Substitutions in a minibinder directed at an anti-sigma factor antagonist

The target was an anti-sigma factor antagonist from Chloroflexota, possibly a single domain of the full protein. Its site was a largely helical surface with both nonpolar and charged side chains. The binder was a 70-residue miniprotein with three helices and a C-terminal loop.

Target sequence: MITLKHYPVSEKSAVVVMGGQLDADGCRQIELPLWEIIQQYPGSQLVIDLTYVNYLSSFAVGFLVEACGTVMQYGGKMSISNPQPHVYETLYLNGADMVIPIYESYKAALADGQYS

Starting binder sequence: MTRREEKEEFVKETRKEYREVAAIAKKRGDTKQELIEQFLKARRRLSRKFERLFDDDDSDDFFDRFSFFQ

Folding the sequences together gives this model.
Amino acid sequence: MITLKHYPVSEKSAVVVMGGQLDADGCRQIELPLWEIIQQYPGSQLVIDLTYVNYLSSFAVGFLVEACGTVMQYGGKMSISNPQPHVYETLYLNGADMVIPIYESYKAALADGQYS
Amino acid sequence: MTRREEKEEFVKETRKEYREVAAIAKKRGDTKQELIEQFLKARRRLSRKFERLFDDDDSDDFFDRFSFFQ
Repeated sequence: MITLKHYPVSEKSAVVVMGGQLDADGCRQIELPLWEIIQQYPGSQLVIDLTYVNYLSSFAVGFLVEACGTVMQYGGKMSISNPQPHVYETLYLNGADMVIPIYESYKAALADGQYS
Repeated sequence: MTRREEKEEFVKETRKEYREVAAIAKKRGDTKQELIEQFLKARRRLSRKFERLFDDDDSDDFFDRFSFFQ
């Protein structure tokens, strides 16, 4: 089961919280809702919080990278926060850290994006 | 070579390829979409060995493109 929620933090920032198993099926289920969320925050910092994601596939890394490109096309920035160690390993092995900044907390991500 | 050593070498080779993709893209002046596409292609080239070493059964789904993210 995959969940997707979002919370504005400021005029130009929001946190998107994903939960559950982020595999090919999960990504396809949230593709449209995530696109709609990105549209709501143009020019904004979006922090993708993975606290409640218990599994991340290599397919899902590609999904997140494409979403990052979309956010950038609308003038925003995307980062990832709170991956569990195994989820971080998948992100690292797939090179996601070279494209999407990864933080240990969403507060660290928001602070960095505020000054960059 | 042990399984642990194979994983470590695969990680090293994988990270090297991603760095090369990024460096080439910067030199060419690629758009962000072009960089992302090359990055995803590099992941697909490595997917068979990734699956063998780490049992990621989603590897074959890399070929699908997402309708809304362009």

All structures and outcomes described here were model-based predictions, and none was tested by experiment. Each step made substitutions in the binder alone and was compared with the parent, meaning the best design up to that point.

Step 1. The substitutions were V11F+L35F+R43Y+D64E. In helix 1, V11 had rested against target L93. In helix 2, L35 had made no steady contact, while R43 had hydrogen-bonded to the backbone of target S58 and touched V61. D64, in the C-terminal loop, had only grazed target F59. Predicted affinity increased greatly, and this variant became the parent. F11 stayed on target L93, F35 reached target M98 and V99, and E64 formed a salt bridge with target R28. Y43 lay against target S58, V61 and G62 and hydrogen-bonded to the backbone of S58, F59 and G62. Binder R44 also paired with target E66, while binder F50 and D56 lost contacts. A flat ring suits the surface left open by a glycine such as G62, but no single substitution could be credited.

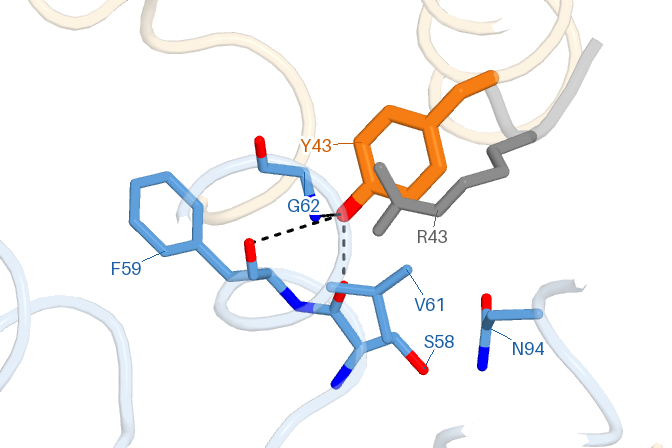
R43Y beside target S58, F59, V61, G62 and N94, with the old side chain gray, the new one orange and target residues blue. These views use one predicted model apiece and draw its polar contacts as dashes; the text counts only contacts that most of the models share.

Step 2. F68V altered a loop residue that had packed against target E31, L32 and W35, with a backbone hydrogen bond to E31. For predicted binding, the substitution was neutral, and the parent was retained. V68 lost target L32 but still touched E31 and W35 and made backbone hydrogen bonds to both. The full ring was apparently dispensable, perhaps because much of the contact ran through the main chain.

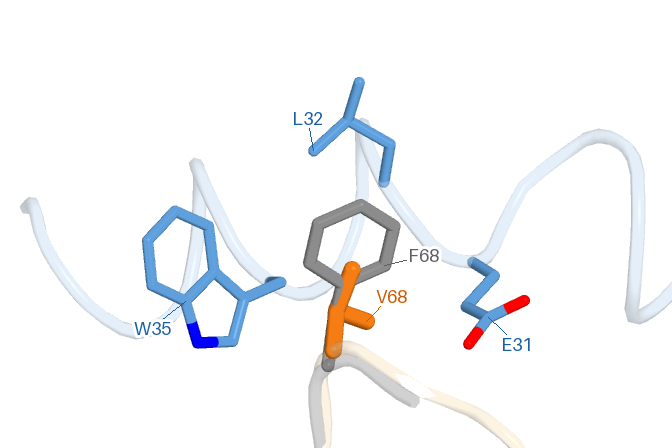
F68V beside target E31, L32 and W35.

Step 3. F11W+K32I changed F11, which had lain on target L93, and K32 in helix 2, which had packed against target M72 and V99 and hydrogen-bonded to the V99 backbone. The binder was predicted to hold the target much more loosely than the parent did, and the pair was discarded. The complex could not be modelled reliably. Tryptophan may have been too large beside target L93, or isoleucine may have failed to replace the reach and hydrogen bond of lysine.

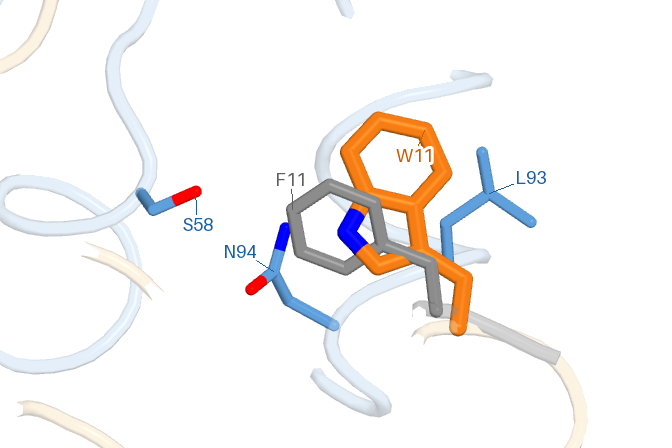
F11W beside target S58, L93 and N94.

Step 4. R19W+K32L replaced R19 in helix 1, which had only brushed target M98, and K32, the contact with target M72 and V99. Predicted affinity decreased sharply, so the parent stood. No dependable binding geometry emerged. Both variants lacking K32 had fared badly, suggesting that its amino group mattered, since aliphatic side chains cannot donate a hydrogen bond to the target backbone. Each had also introduced a tryptophan, however, so this remained an inference.

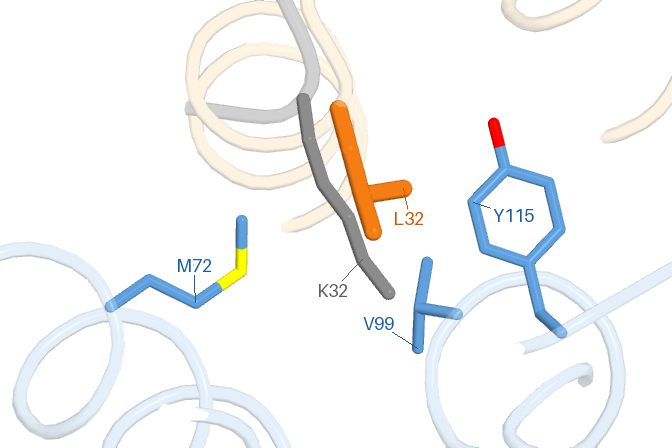
K32L beside target M72, V99 and Y115.

Step 5. F39Y+F62Y added a hydroxyl to each of two rings. F39 in helix 2 had packed against target V65, G95 and V99, and F62 in helix 3 had lightly touched target S58 and F59. The pair was beneficial for predicted binding and was carried forward. Y39 preserved its packing and added a hydrogen bond to the backbone of target N94, while Y62 settled against target F59. Tyrosine can cover a nonpolar patch and satisfy a backbone group at its edge, which plausibly helped, although the two substitutions were not tested separately.

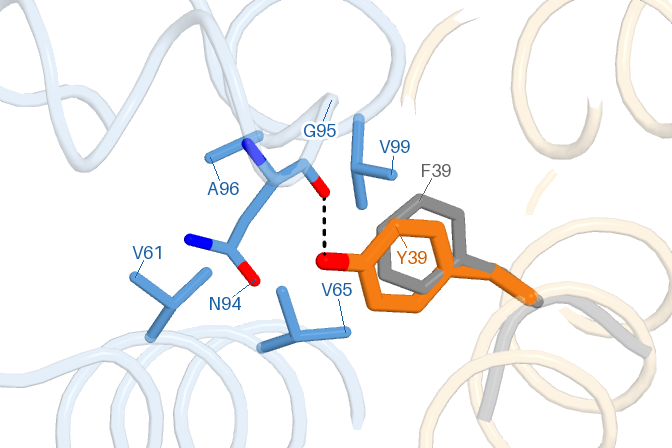
F39Y beside target V61, V65, N94, G95, A96 and V99.

Step 6. Y18I replaced a helix 1 ring that had covered target N94, G95 and M98. In the model, the binder held the target more loosely than the parent did, and Y18 was kept. I18 still touched target G95 and M98 but no longer reached N94, which binder F11 and T14 now contacted. Hydrogen bonds from binder Y43 to target F59 and from binder S67 to target E31 were also lost. The shorter, branched side chain probably covered this stretch less well and let the binder shift.

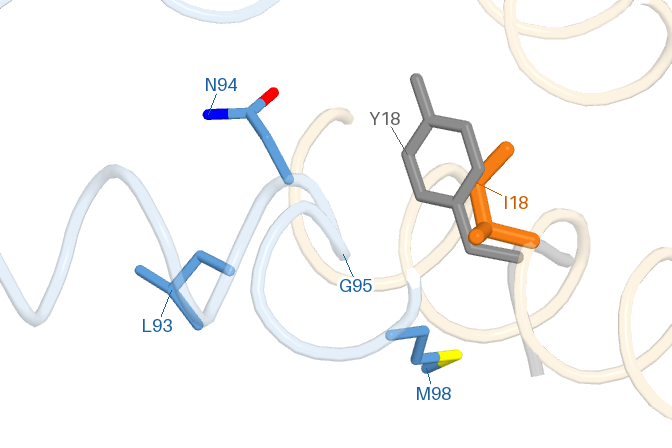
Y18I beside target L93, N94, G95 and M98.

Step 7. A22I enlarged a helix 1 residue that had been in marginal contact with target M98. Predicted affinity fell far below that of the parent, and the substitution was dropped. I22 packed against target M98, while binder F35 lost its contact with that methionine. This exchange alone hardly explained so large an effect. The branched side chain may have crowded the space where binder helices 1 and 2 met the target.

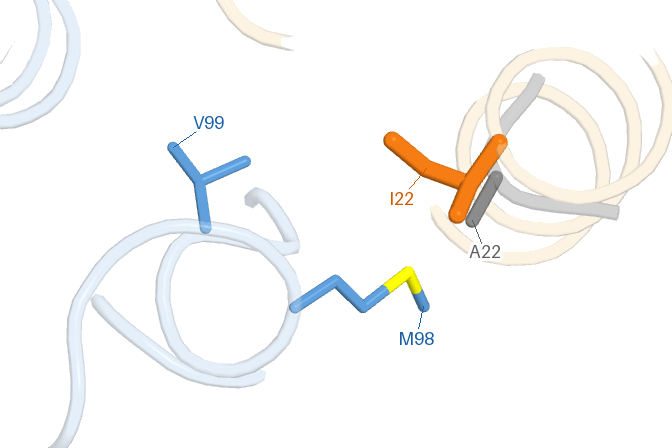
A22I beside target M98 and V99.

Step 8. The substitutions were Y18F+F35M+D60E+F66L. Y18 had covered target N94, G95 and M98, and F35 had touched target M98 and V99. D60 in helix 3 had grazed target F59, and F66 in the loop had sat among target C27, E31, F59 and F63. The combination was strongly detrimental to predicted binding and was not kept. The binder could not be placed with confidence. Removing the F66 ring from its partly aromatic surroundings was one possible cause, but the other substitutions could not be excluded.

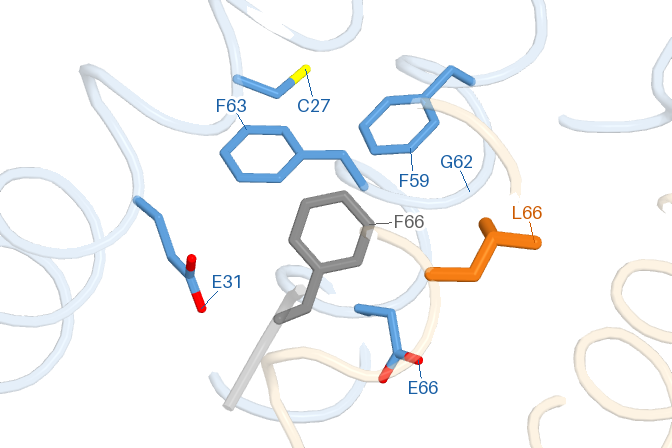
F66L, with the variant overlaid on the parent's pose, beside target C27, E31, F59, G62, F63 and E66.

Step 9. Q33L+F69S changed Q33 in helix 2, which had touched target M72 and hydrogen-bonded to the G69 backbone, and F69 in the loop, which had packed against target L34, W35, I38, F63, E66, A67 and T70. The binder was predicted to hold the target about as tightly as the parent, which stayed in place. L33 packed against target G69, M72 and Q73. S69 gave up the ring's packing and hydrogen-bonded to target E66, and binder F68 lost some contacts. Either F69 contributed less than its broad footprint implied, or the new contacts offset its removal.

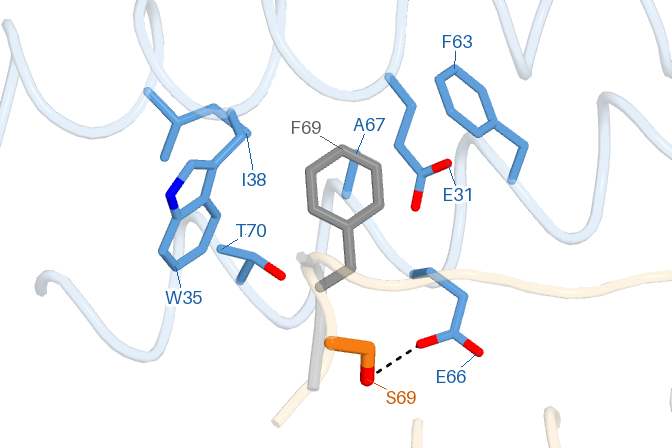
F69S beside target E31, W35, I38, F63, E66, A67 and T70.

Step 10. Y18W+F66I altered Y18, over target N94, G95 and M98, and F66, among target C27, E31, F59 and F63. Predicted affinity decreased greatly, and the parent was retained. W18 kept the same packing partners and hydrogen-bonded to the backbone of target N94, whereas I66 only skimmed target F63 and E66. Binder S67 and F68 lost their backbone hydrogen bonds to target E31, and binder R15 lost a hydrogen bond to target Y92. Together with step 8, this suggested that the F66 ring anchored the loop, although both variants had also changed Y18.

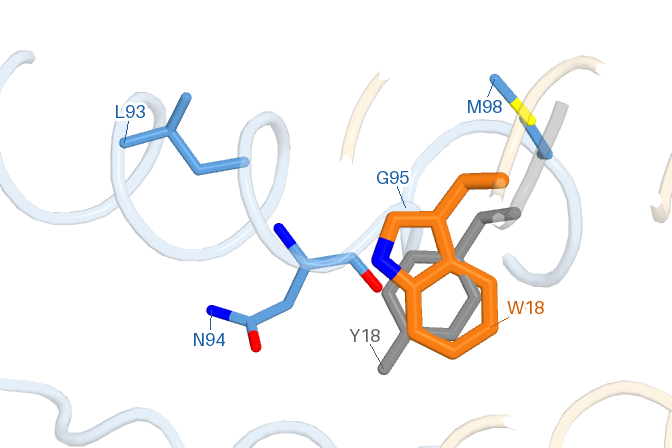
Y18W beside target L93, N94, G95 and M98.

Step 11. The substitutions were F35W+Y39R+Y43F+F63Y. F35 had touched target M98 and V99, and Y39 had packed against target V65, G95 and V99 and bonded to the N94 backbone. Y43 had lain on target S58 and G62 and bonded to the S58 and F59 backbone, while binder F63 in helix 3 had touched target E66. The set was highly detrimental to predicted binding and was discarded. No reliable complex was obtained. Placing a charge against the target's valines and removing the hydroxyl of Y43 were both plausible causes, but neither was isolated.

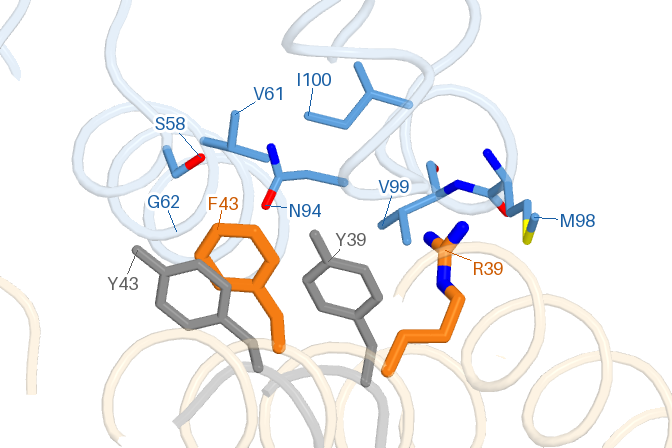
Y39R and Y43F, with the variant overlaid on the parent's pose, beside target S58, V61, G62, N94, M98, V99 and I100.

Step 12. R15M replaced a helix 1 arginine that had formed a salt bridge with target D97, hydrogen-bonded to both the backbone and side chain of target Y92, and packed against Y92 and M98. The binder was expected to hold the target far more loosely than the parent did, so R15 stayed. The model gave no trustworthy placement. Methionine offers a long nonpolar chain but no charge or hydrogen-bond donor, so this single substitution pointed to the guanidinium group as a key anchor.

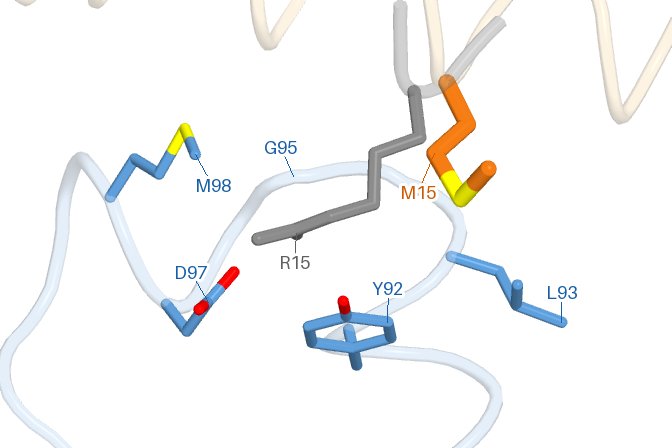
R15M beside target Y92, L93, G95, D97 and M98.

Step 13. D61S+F63W changed two helix 3 residues, of which D61 had grazed target F59 and F63 had touched target E66. Predicted affinity matched that of the parent, and the pair was not adopted. S61 remained in slight contact with target F59, W63 made no steady contact, and binder F66 gained one with target R28. Both positions appeared peripheral to the interface.

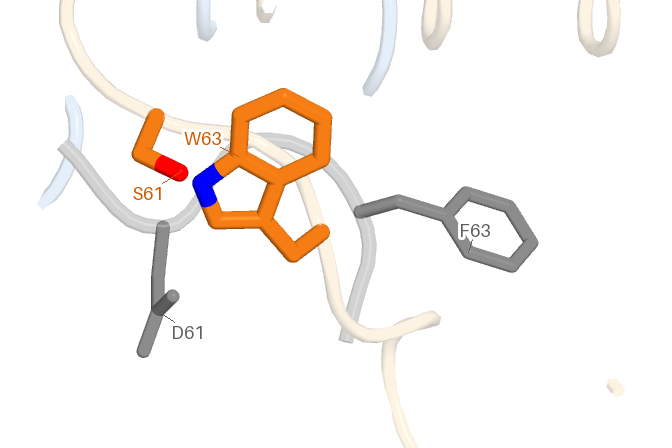
D61S and F63W, with the parent overlaid on the variant's pose and no target residue near enough to be drawn.

Step 14. T14A shortened a helix 1 residue that had just reached target L93. The substitution was beneficial for predicted binding, and the variant became the parent. A14 made no steady target contact, although binder Y43 regained a hydrogen bond to the backbone of target G62. The local contacts did not explain the gain. Alanine favors helices more than threonine does, and it may have steadied helix 1 or let it seat more closely.

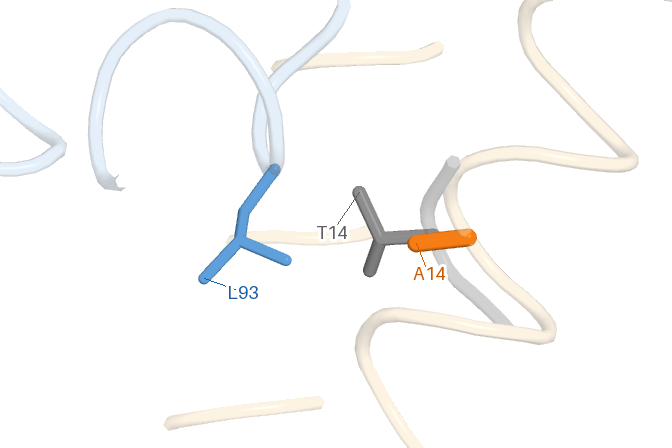
T14A beside target L93.

Step 15. Q70N shortened the binder's C-terminal residue, which had made no steady target contact. In the model, the binder held the target about as tightly as the parent did, and Q70 was kept. N70 likewise had no steady partner. The salt bridge between binder E64 and target R28 disappeared without evident cost, suggesting that it contributed little.

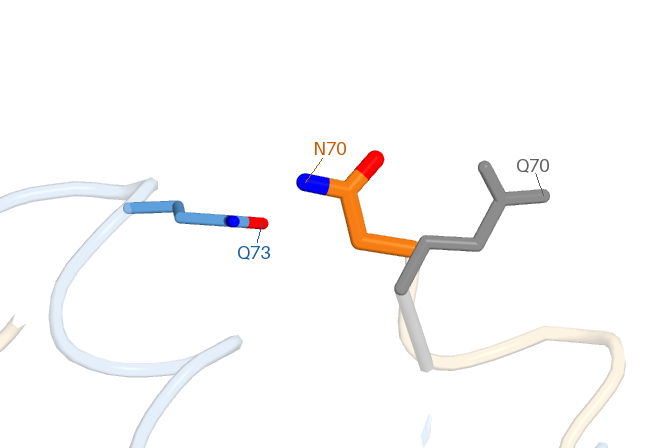
Q70N beside target Q73.

Step 16. F35L restored the starting residue at a position where the ring had packed against target M98 and V99. Predicted affinity was about equal to that of the parent, which was retained. L35 touched target V99, and binder A22 took up contact with M98. Leucine was therefore apparently sufficient in this background, which made L35F a less likely source of the gain in step 1.

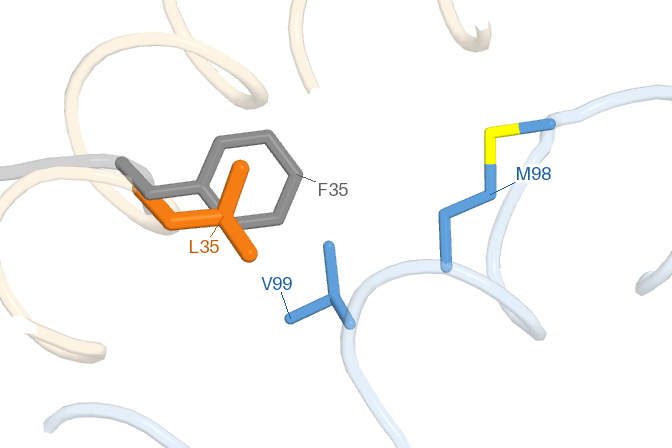
F35L beside target M98 and V99.

The best design overall came from step 14 and carried V11F+T14A+L35F+F39Y+R43Y+F62Y+D64E. Its interface was modelled with confidence, and it was predicted to bind far better than the starting design.

Final binder sequence: MTRREEKEEFFKEARKEYREVAAIAKKRGDTKQEFIEQYLKAYRRLSRKFERLFDDDDSDDYFERFSFFQ

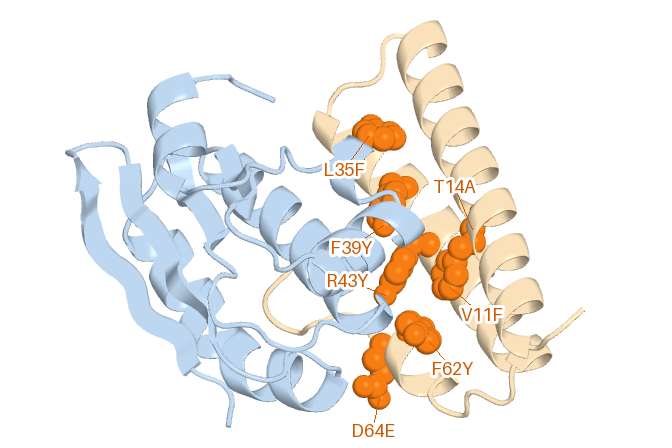
The final complex, with the target pale blue, the binder pale orange and the side chains that differ from the start shown as orange spheres.

The predictions favored a binder that covered the target's nonpolar surface with aromatic rings and hydrogen-bonded to the neighboring backbone. The clearest single-position evidence supported arginine at binder position 15, facing target Y92 and D97, tyrosine over isoleucine at 18, across target N94, G95 and M98, and alanine at 14 and 22. Combined substitutions gave less direct support to tyrosine at 39, on target V65, G95 and V99, and at 43, along target S58 to G62. They likewise supported lysine at 32 for the target V99 backbone and phenylalanine at 66 near target F59 and F63. Binder F11 on target L93 and binder Y62 on target F59 belonged to improved variants but were never tested alone.

Binder position 35 accepted leucine or phenylalanine, and the substitutions tried at 33, 61, 63 and 68 to 70 had little net predicted effect. The predictions argued against removing the charged group at 15 and against adding branched bulk at 22. Less certainly, they also disfavored aliphatic residues at 32 or 66 and a charge at 39.